Interviewer: What is the starting design, and how does it sit on its target?

Designer: It is a nanobody against a DUF1828 domain-containing protein from Caudoviricetes sp., and it has no convincing placement there. Every structure and outcome here is computed rather than measured.

Interviewer: Residues are numbered sequentially along each chain. The target is: MMTQTNTSKLTEDWQYRLPYAASFDQVNDSCIRFHSSLPDIFDDEYTLLIKLQPTAYVITDQGYTIWNLQTKGFQFYRLDTLSKQRIKNFLNINQVVLSIANDELSKTVFTSKDVPGALNAVLSAMIKIVDVYHRNF

The starting nanobody is: QVQLVESGGGLVQAGDSLRLSCAASGRTDSLIAMGWFRQAPGKERERVASIFLSGGITDYADSVKGRFTISRDNAKRTLYLQMNTLKPEDTAVYYCAARGKGYRAYWGQGTQVTVSS

The two are predicted to dock like this:
């Protein structure tokens, strides 16, 4: 009924369509870097890290979004209440966590099939925060 | 709270190598990331390389990938930038930067690197 012979082909098709605009490289045994091909505020590409844990996949920007905006004078934690709420609502709907301890945007998923959606969610959160910066500077 | 002091800049010829150092002192236990930025005359400050202190994951500007290597000696609390195959367009003041918890940023005074042809 369901064919196991299509797993390789599905993986290839998925990687062909997604990596055509993006790519992946192995950082170490437990980490893969995703390259989005979208330009950030320094005209370098947005990147994300995929941490391979025993029972989970953690997608993270490593705090890079807020770090980069800070170098342009953006005071993310001093945003007005409406902007903070707009960002908070966006993160909540997409199930993306912002850690105030290290400014990390992250999403955890538990199967590999959910990783592409998590990449999109965290990337969208990064872009949303950059959009708020552009509206205020 | 955190002081950063760069060293190792100088005048070199194109194709040469140079190693920059950044000594971090003070309350460095709160640092999350460190990096190198540079500013050439008449240009905006730009990112060169960064390192996330937890896990040691590095990132580089496209213009320096394959030529520059960022590293850190945790015991000495010192950040390094190994710059190989230097080009005249690498001429700039190089700044050590660190990011702490709570959106805090720290900057060194900078060290001049001049690459002549």
């Amino acid at each position: 009924m369901m064919t196991q012979t299509n797993t390789s082909k599905l993986t290839e098709d998925w990687q062909y369509r997604l990596p055509y605009a993006a790519s992946f490289d192995q950082v170490n045994d437990s980490c893969i870097r995703f390259h989005s091909s979208l330009p950030d505020i320094f005209d370098d590409e947005y990147t994300l890290l995929i941490k391979l844990q025993p029972t989970a996949y953690v997608i993270t920007d490593q705090g890079y979004t807020i770090w980069n905006l800070q170098t342009k004078g953006f005071q993310f934690y001093r945003l007005d209440t409406l902007s903070k709420q707009r960002i908070k609502n966006f993160l909540n709907i997409n199930q993306v966590v912002l850690s105030i301890a290290n400014d990390e945007l992250s999403k955890t998923v538990f199967t590999s099939k959910d990783v592409p959606g998590a990449l999109n969610a965290v990337l969208s959160a990064m872009i949303k925060i950059v959009d708020v910066y552009h509206r205020n500077f | 709270q955190v002081q950063l002091v760069e060293s190792g800049g100088g005048l070199v010829q194109a194709g040469d190598s140079l190693r920059l150092s950044c000594a971090a002192s003070g309350r460095t236990d709160s640092l999350i990331a460190m990096g190198w930025f540079r500013q050439a005359p008449g240009k905006e400050r730009e990112r060169v390389a960064s390192i996330f202190l937890s896990g040691g994951i590095t990132d580089y500007a496209d213009s320096v990938k394959g030529r520059f290597t960022i590293s850190r000696d945790n015991a000495k609390r010192t950040l390094y930038l190994q710059m190989n195959t230097l080009k005249p367009e690498d001429t700039a003041v190089y700044y050590c930067a660190a990011r702490g918890k709570g959106y805090r940023a720290y900057w060194g005074q900078g060290t001049q690197v001049t690459v002549s042809s």

The first candidate has F52R in CDR2 and R99Y in CDR3. What happens?

Designer: That is a predicted loss. Neither version settles into a reliable position, so contacts cannot explain it, and the starting design stays.

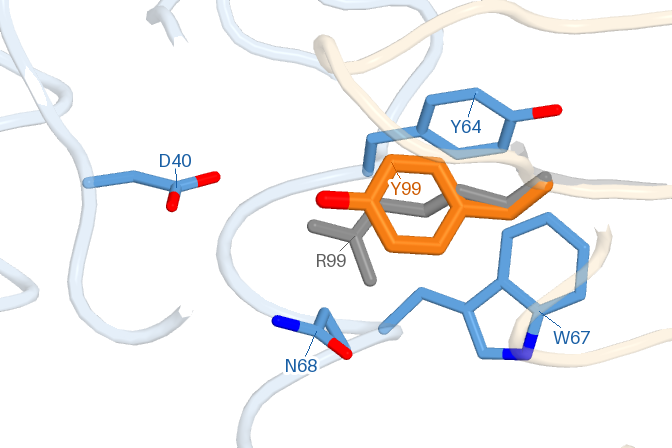
R99Y near target Asp40, Tyr64, Trp67 and Asn68, with the old binder overlaid on the new pose, the old side chain gray, the new one orange and target residues blue. Throughout, dashed lines are the polar contacts of just the one model drawn; only those that persist from model to model count as bonds in the text.

Interviewer: What about L31I in CDR1, with F52H and R99K?

Designer: The modelled interface improves greatly, making this the best design so far. A defined pose appears. Binder His52 lies against target Gln62 and hydrogen-bonds to its backbone, while binder Lys99 rests on target Trp67 and forms a salt bridge with target Asp103. Binder Ile31 makes no lasting contact. Lysine suits an acid beside an aromatic ring, but the three mutations share the credit.

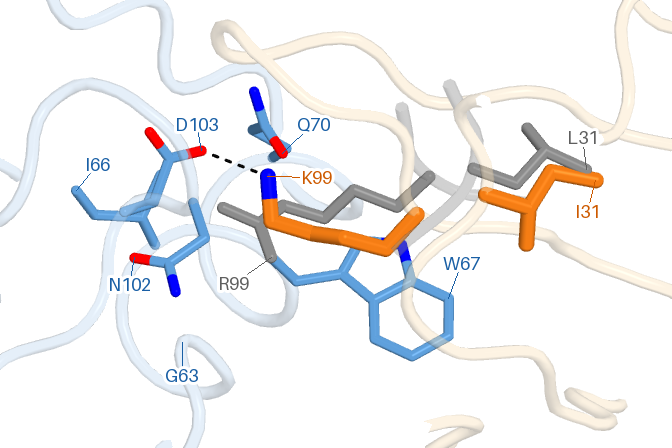
R99K and L31I, with target Trp67, Gln70, Asn102 and Asp103.

Interviewer: On that background, how do S50A and I57L in CDR2 fare, with A98K in CDR3?

Designer: They bring a large predicted loss. Binder Ser50 had hydrogen-bonded to target Tyr64, binder Ile57 had packed on target Val27, Cys31 and Leu49, and binder Ala98 had grazed target Trp67. Now no dependable pose remains. Alanine lacks serine's hydroxyl and lysine needs more room, but the cause is unresolved.

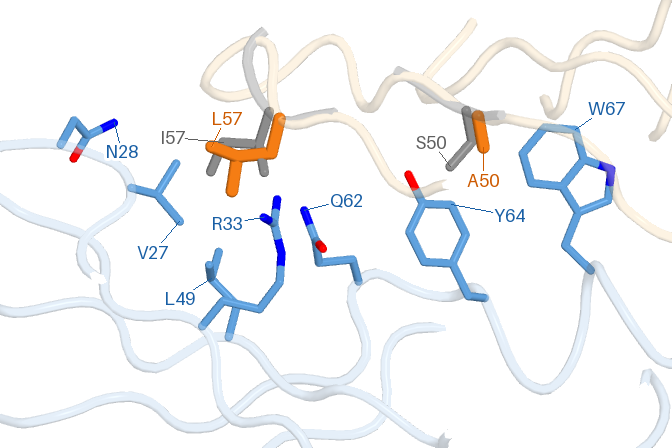
I57L and S50A, with target Val27, Leu49, Tyr64 and Trp67.

Interviewer: And K101L alone, in CDR3?

Designer: The modelled interaction gets weaker, so the binder keeps Lys101. Lysine only brushes target Ala101, and leucine brushes that residue and target Asn102. Such light contacts don't explain the difference.

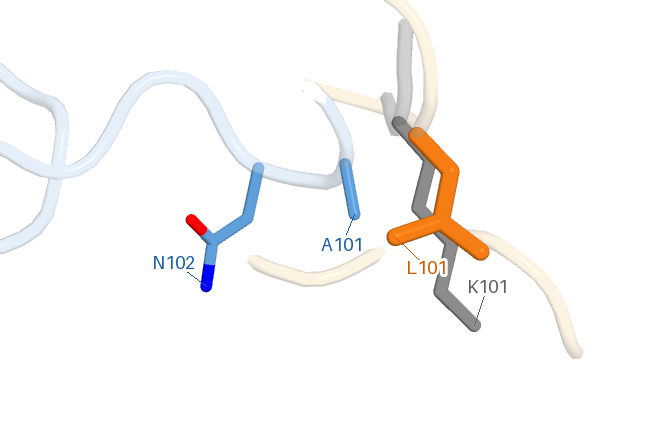
K101L beside target Ala101 and Asn102.

Interviewer: What follows from D59T in CDR2 and Y103R in CDR3?

Designer: The pair is predicted to improve binding, and both carry forward. Binder Tyr103 had packed on target Ile66, Phe76 and Asp103. Arginine gives up Ile66 and a backbone hydrogen bond to Asp103, but forms a salt bridge with that acid and keeps its backbone bond to target Gln70. Binder residue 59 trades a hydrogen bond to target Thr47 for faint contact with target Arg33 and Tyr64. Charge pairing plausibly helps, though neither mutation is tested alone.

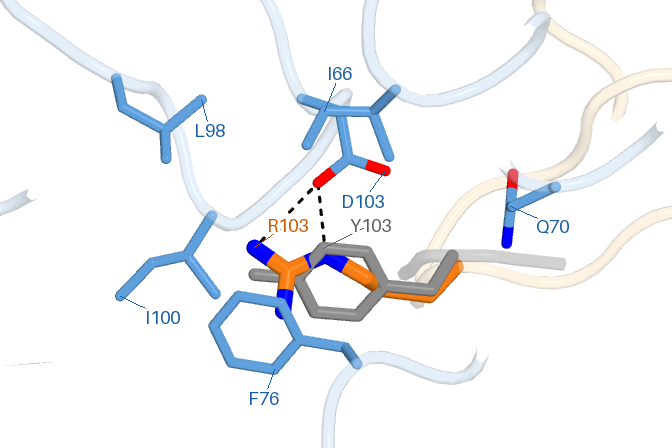
Y103R among target Ile66, Gln70, Phe76 and Asp103.

Interviewer: How about A33G in CDR1, I51F in CDR2 and A97K at the base of CDR3?

Designer: The modelled interface deteriorates sharply and has no trustworthy pose. Binder Ala33 had rested on target Trp67, while binder Ile51 and Ala97 only skimmed target Tyr64 and Trp67, respectively. Losing a methyl group while adding bulk nearby may spoil the fit around those rings.

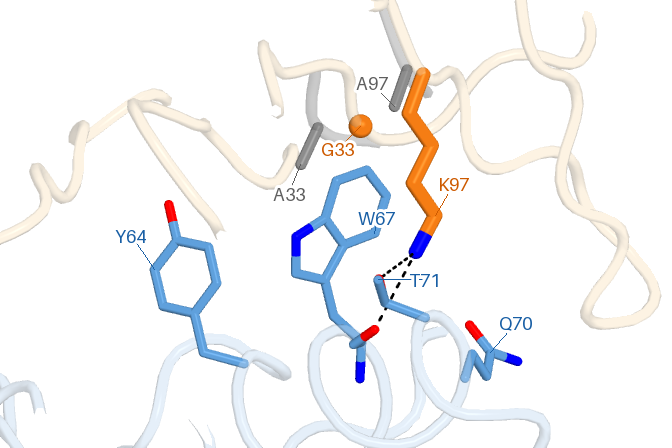
A97K and A33G, with target Tyr64, Trp67, Gln70 and Thr71.

Interviewer: What do S50M and the CDR3 mutation G102Y do?

Designer: Predicted binding is essentially unchanged, so neither is kept. Binder Met50 extends serine's packing on target Tyr64 to Trp67. Binder Tyr102 retains glycine's backbone hydrogen bond with target Ala101 and packs on it and target Ile100. In the framework, binder Arg47 leaves target Trp67 and Asn68 for salt bridges with target Asp40 and Asp44. The added contacts yield no net benefit.

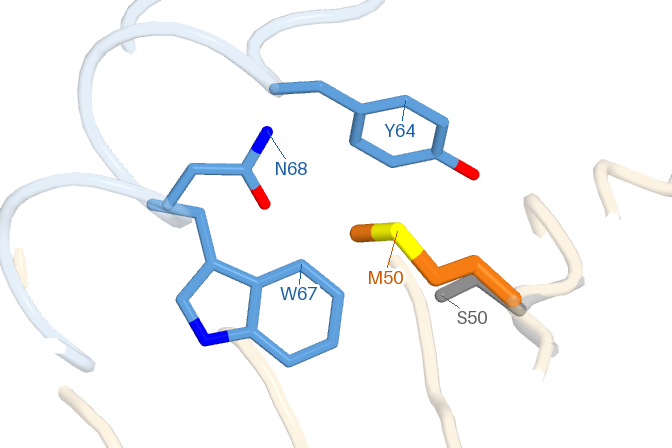
S50M near target Tyr64, Trp67 and Asn68.

Interviewer: And S50L with A98G?

Designer: This candidate is predicted to impair binding severely. Binder Leu50 reaches target Tyr64 and Trp67, as methionine does, and binder residue 98 still only grazes Trp67. However, binder Lys99 loses a hydrogen bond to target Gln70. Branched leucine may fit less easily than methionine, or glycine may loosen CDR3.

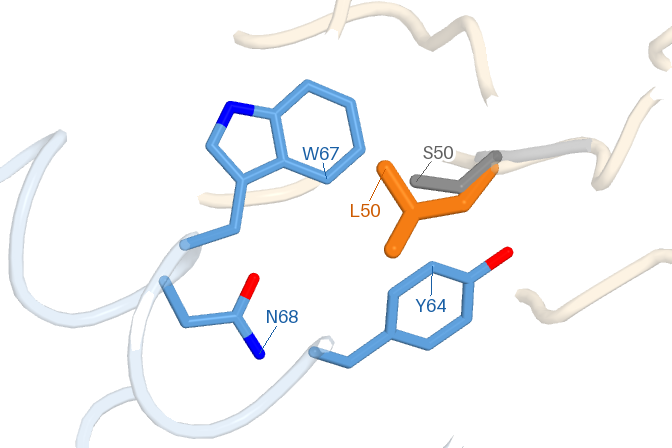
S50L near target Tyr64, Trp67 and Asn68.

Interviewer: What comes of A98F with R103Q?

Designer: A predicted loss. Binder Phe98 has no more than alanine's glancing contact with target Trp67. Binder Gln103 gives up arginine's salt bridge to target Asp103 and its packing on target Phe76, merely brushing target Gln70 and Tyr77. Binder Ile57 also slips off target Val27 and Cys31. The missing charge is a plausible contributor.

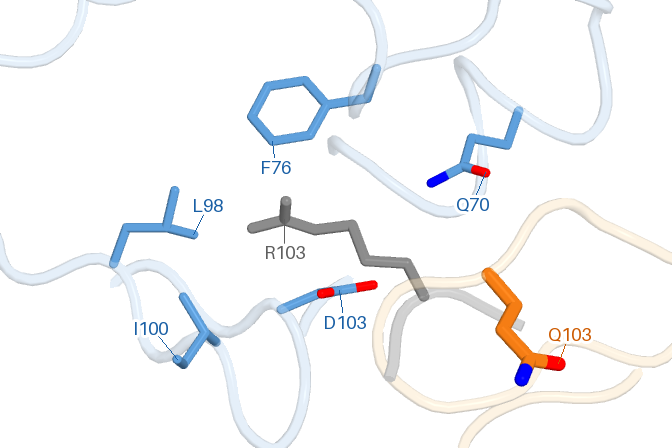
R103Q, with target Gln70, Phe76 and Asp103.

Interviewer: Suppose the binder takes H52T and K101E?

Designer: The modelled interaction gets much weaker, and its placement becomes uncertain. Binder His52 had packed and hydrogen-bonded at target Gln62, whereas binder Lys101 hardly met target Ala101. Threonine may be too short to replace the ring, and glutamate adds negative charge to a loop facing target Asp103. Either could matter.

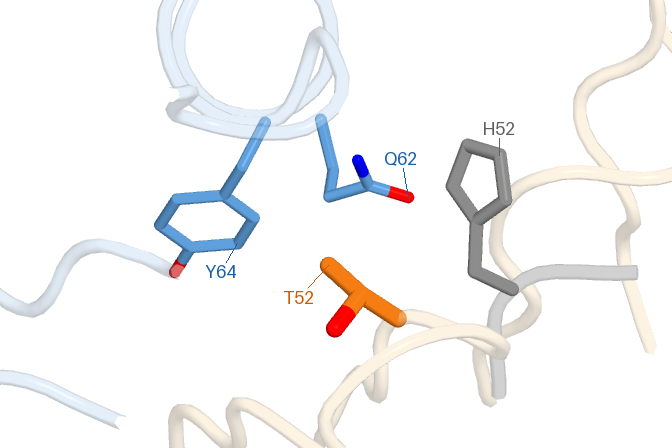
H52T beside target Gln62 and Tyr64.

Interviewer: What about G55D by itself, in CDR2?

Designer: It gives a predicted gain and becomes the best design so far. Glycine had no consistent contact, but binder Asp55 forms a salt bridge with target Lys51 and a hydrogen bond to target Gln62. Binder Ala33 and His52 also gain contact with target Tyr64. The effect belongs to this one mutation, probably because its carboxylate finds both an opposite charge and a hydrogen-bond donor.

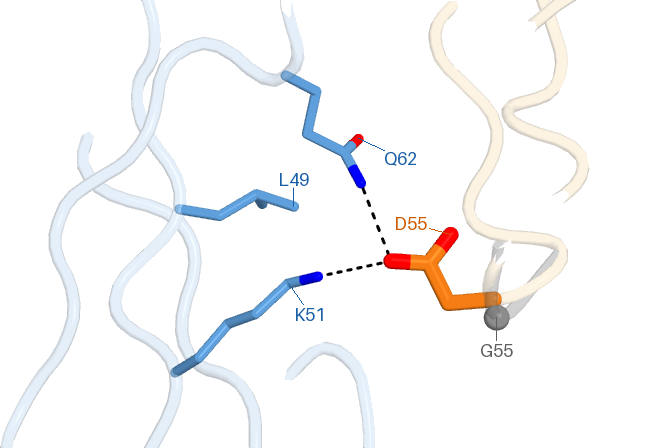
G55D with target Leu49, Lys51 and Gln62.

Interviewer: How does the binder take G35F, at the end of CDR1, with I51Y and G102V?

Designer: The predicted loss is large. Binder Phe35 packs on target Tyr64 and Trp67, where glycine scarcely reached Trp67, while binder residues 51 and 102 keep their contacts. But binder Ala33 leaves Trp67, and binder Ser50 and His52 lose hydrogen bonds to target Tyr64 and Gln62, respectively. The new bulk seems to displace existing interactions.

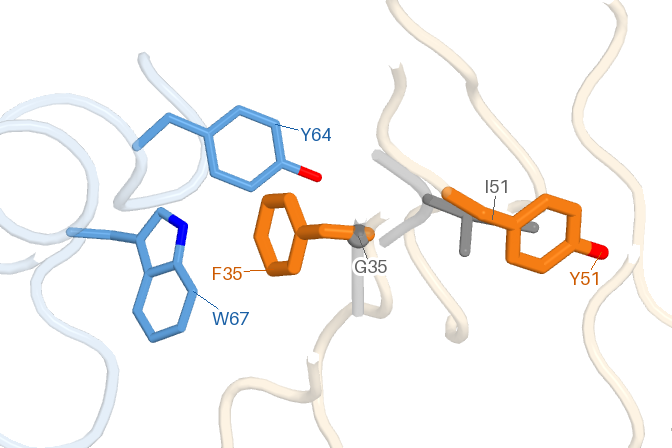
G35F and I51Y, with target Tyr64 and Trp67.

Interviewer: And G35R with the CDR2 mutation S54D?

Designer: The modelled interface deteriorates. Binder Arg35 goes beyond glycine, lying on target Trp67 and hydrogen-bonding to target Asn68 and Thr71. Yet binder Ala33 and Ser50 lose their packing and hydrogen bond, respectively, at target Tyr64. Binder Asp54 drops serine's faint touch on target Gln62. Filling position 35 may again disturb its neighbours.

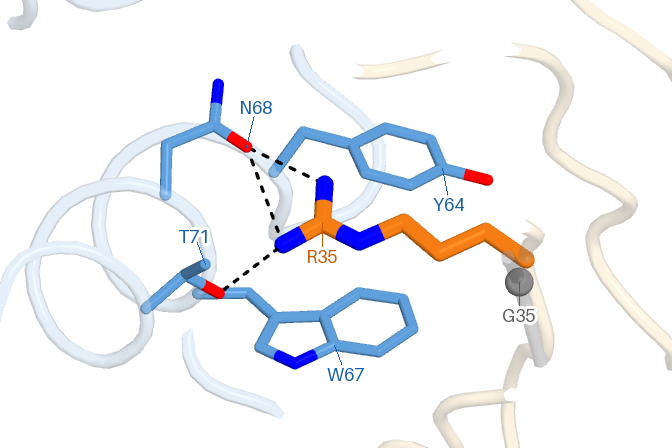
G35R among target Tyr64, Trp67, Asn68 and Thr71.

Interviewer: What happens with H52F, D55G and K99P?

Designer: They are predicted to impair binding greatly, leaving no credible pose. Binder His52 had engaged target Gln62 and Tyr64, binder Asp55 had paired with target Lys51, and binder Lys99 had reached target Trp67, Gln70 and Asp103. The replacements remove both charges and histidine's polar nitrogens, and proline constrains the CDR3 backbone. Their shares cannot be separated.

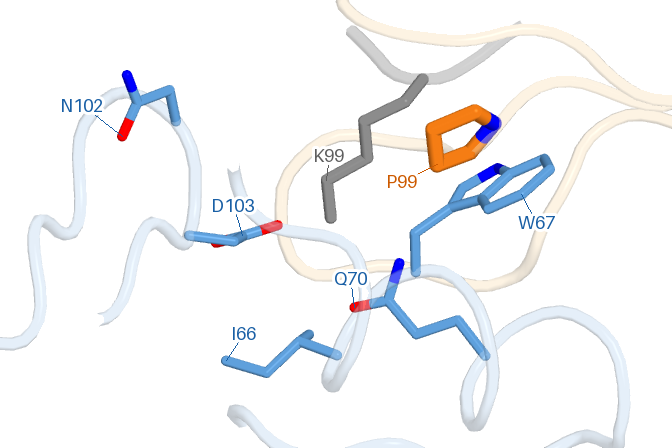
K99P, with target Trp67, Gln70 and Asp103.

Interviewer: And I57P alone?

Designer: The modelled interaction becomes far weaker. Binder Ile57 covers target Val27, Cys31 and Leu49, while proline reaches only Leu49. Binder His52 and Lys99 also lose hydrogen bonds to target Gln62 and Gln70, respectively. This hydrophobic patch on the target's strands appears to need isoleucine's reach, though proline may also distort CDR2.

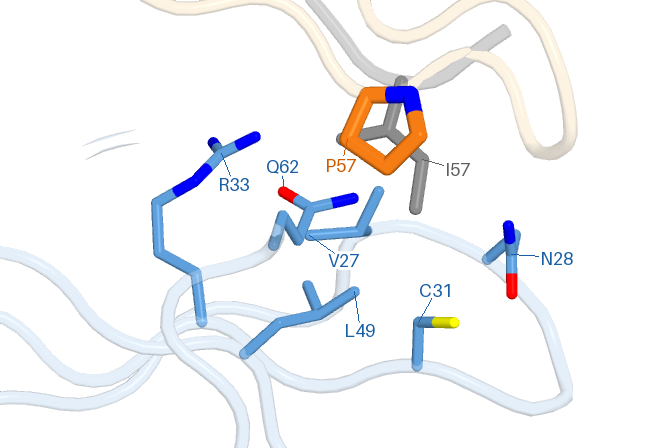
I57P against target Val27, Cys31 and Leu49.

Interviewer: What about I57G, T59D and R103F together?

Designer: A large predicted loss results, with no settled pose. Glycine removes the binder side chain covering the target's Val27 patch, and phenylalanine cannot replace arginine's salt bridge to target Asp103. Binder Thr59 had only skimmed target Arg33. Two likely anchors go together, so neither takes the blame alone.

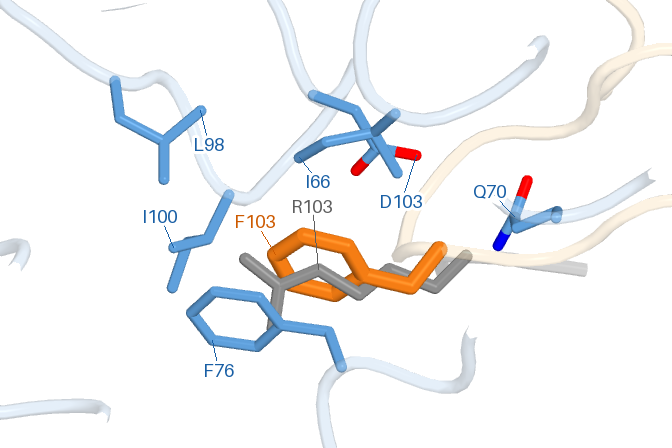
R103F among target Ile66, Gln70, Phe76 and Asp103.

Interviewer: How does A33P fare?

Designer: The modelled interface deteriorates markedly. Binder Pro33 packs on target Tyr64 and Trp67 just as alanine does. However, binder Ile32 leaves target Asn102, and binder Ser50 and Gly102 lose hydrogen bonds to target Tyr64 and Ala101, respectively. Proline's rigid ring probably shifts the surrounding loops.

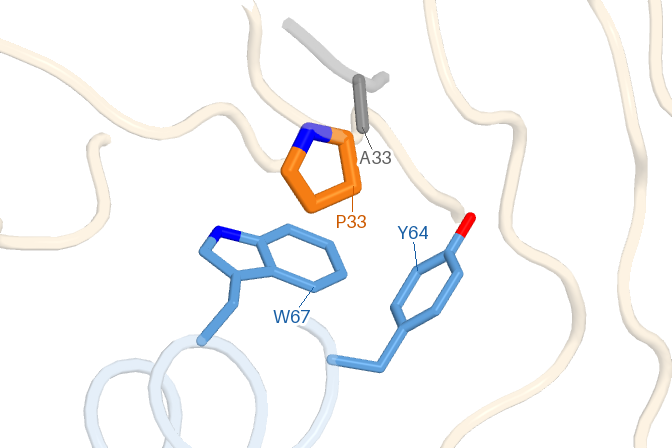
A33P beside target Tyr64 and Trp67.

Interviewer: And G35D, with T58I in CDR2 and R103K?

Designer: Binding is predicted to be much weaker, and no reliable pose emerges. Binder Gly35 had grazed target Trp67, binder Thr58 had bonded through its backbone to target Arg33, and binder Arg103 had engaged target Gln70, Phe76 and Asp103. Lysine keeps the charge but lacks arginine's flat guanidinium group, and aspartate puts an acid near Trp67. Which matters most is unclear.

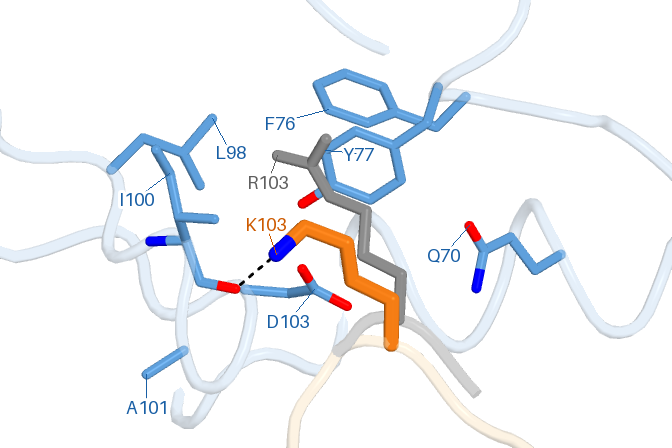
R103K, with target Gln70, Phe76 and Asp103.

Interviewer: Which design comes out best overall?

Designer: The one carrying L31I, F52H, G55D, D59T, R99K and Y103R, a large predicted gain over the start, with a confidently modelled interface: QVQLVESGGGLVQAGDSLRLSCAASGRTDSIIAMGWFRQAPGKERERVASIHLSDGITTYADSVKGRFTISRDNAKRTLYLQMNTLKPEDTAVYYCAAKGKGRRAYWGQGTQVTVSS

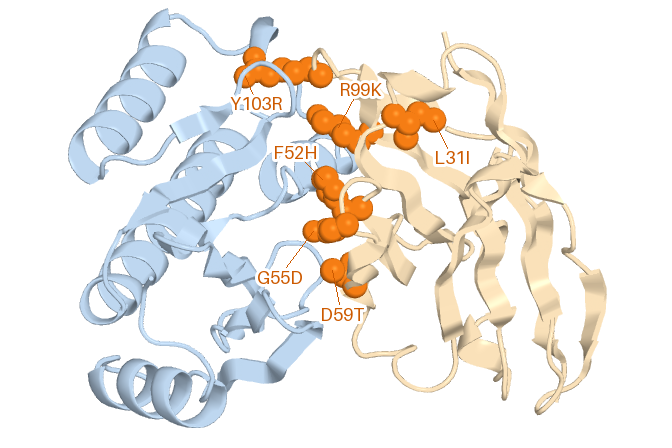
The final complex, with the target pale blue, the binder pale orange and side chains that differ from the start as orange spheres.

Interviewer: So what does this target want from a binder?

Designer: The predictions favor complementary charges around an aromatic centre. Binder Lys99 and Arg103 pair with target Asp103 while packing on target Trp67 and Phe76, respectively, and binder Asp55 meets target Lys51. Binder Ile57 covers the hydrophobic patch, and His52 offers a polar ring to target Gln62 and Tyr64. The binder's framework contributes too, with Arg47 pairing with target Asp40 and Asp44, and Glu44 with target Lys72.

Around target Tyr64 and Trp67, the predictions favor the binder's small Ala33, Gly35, Ser50 and Ala98, although methionine at 50 is tolerated alongside G102Y. They disfavor proline at binder positions 33 and 57, and leucine at 101. Bulk at 35 and loss of charge at 99 or 103 also look unfavorable, though that evidence comes from combined mutations.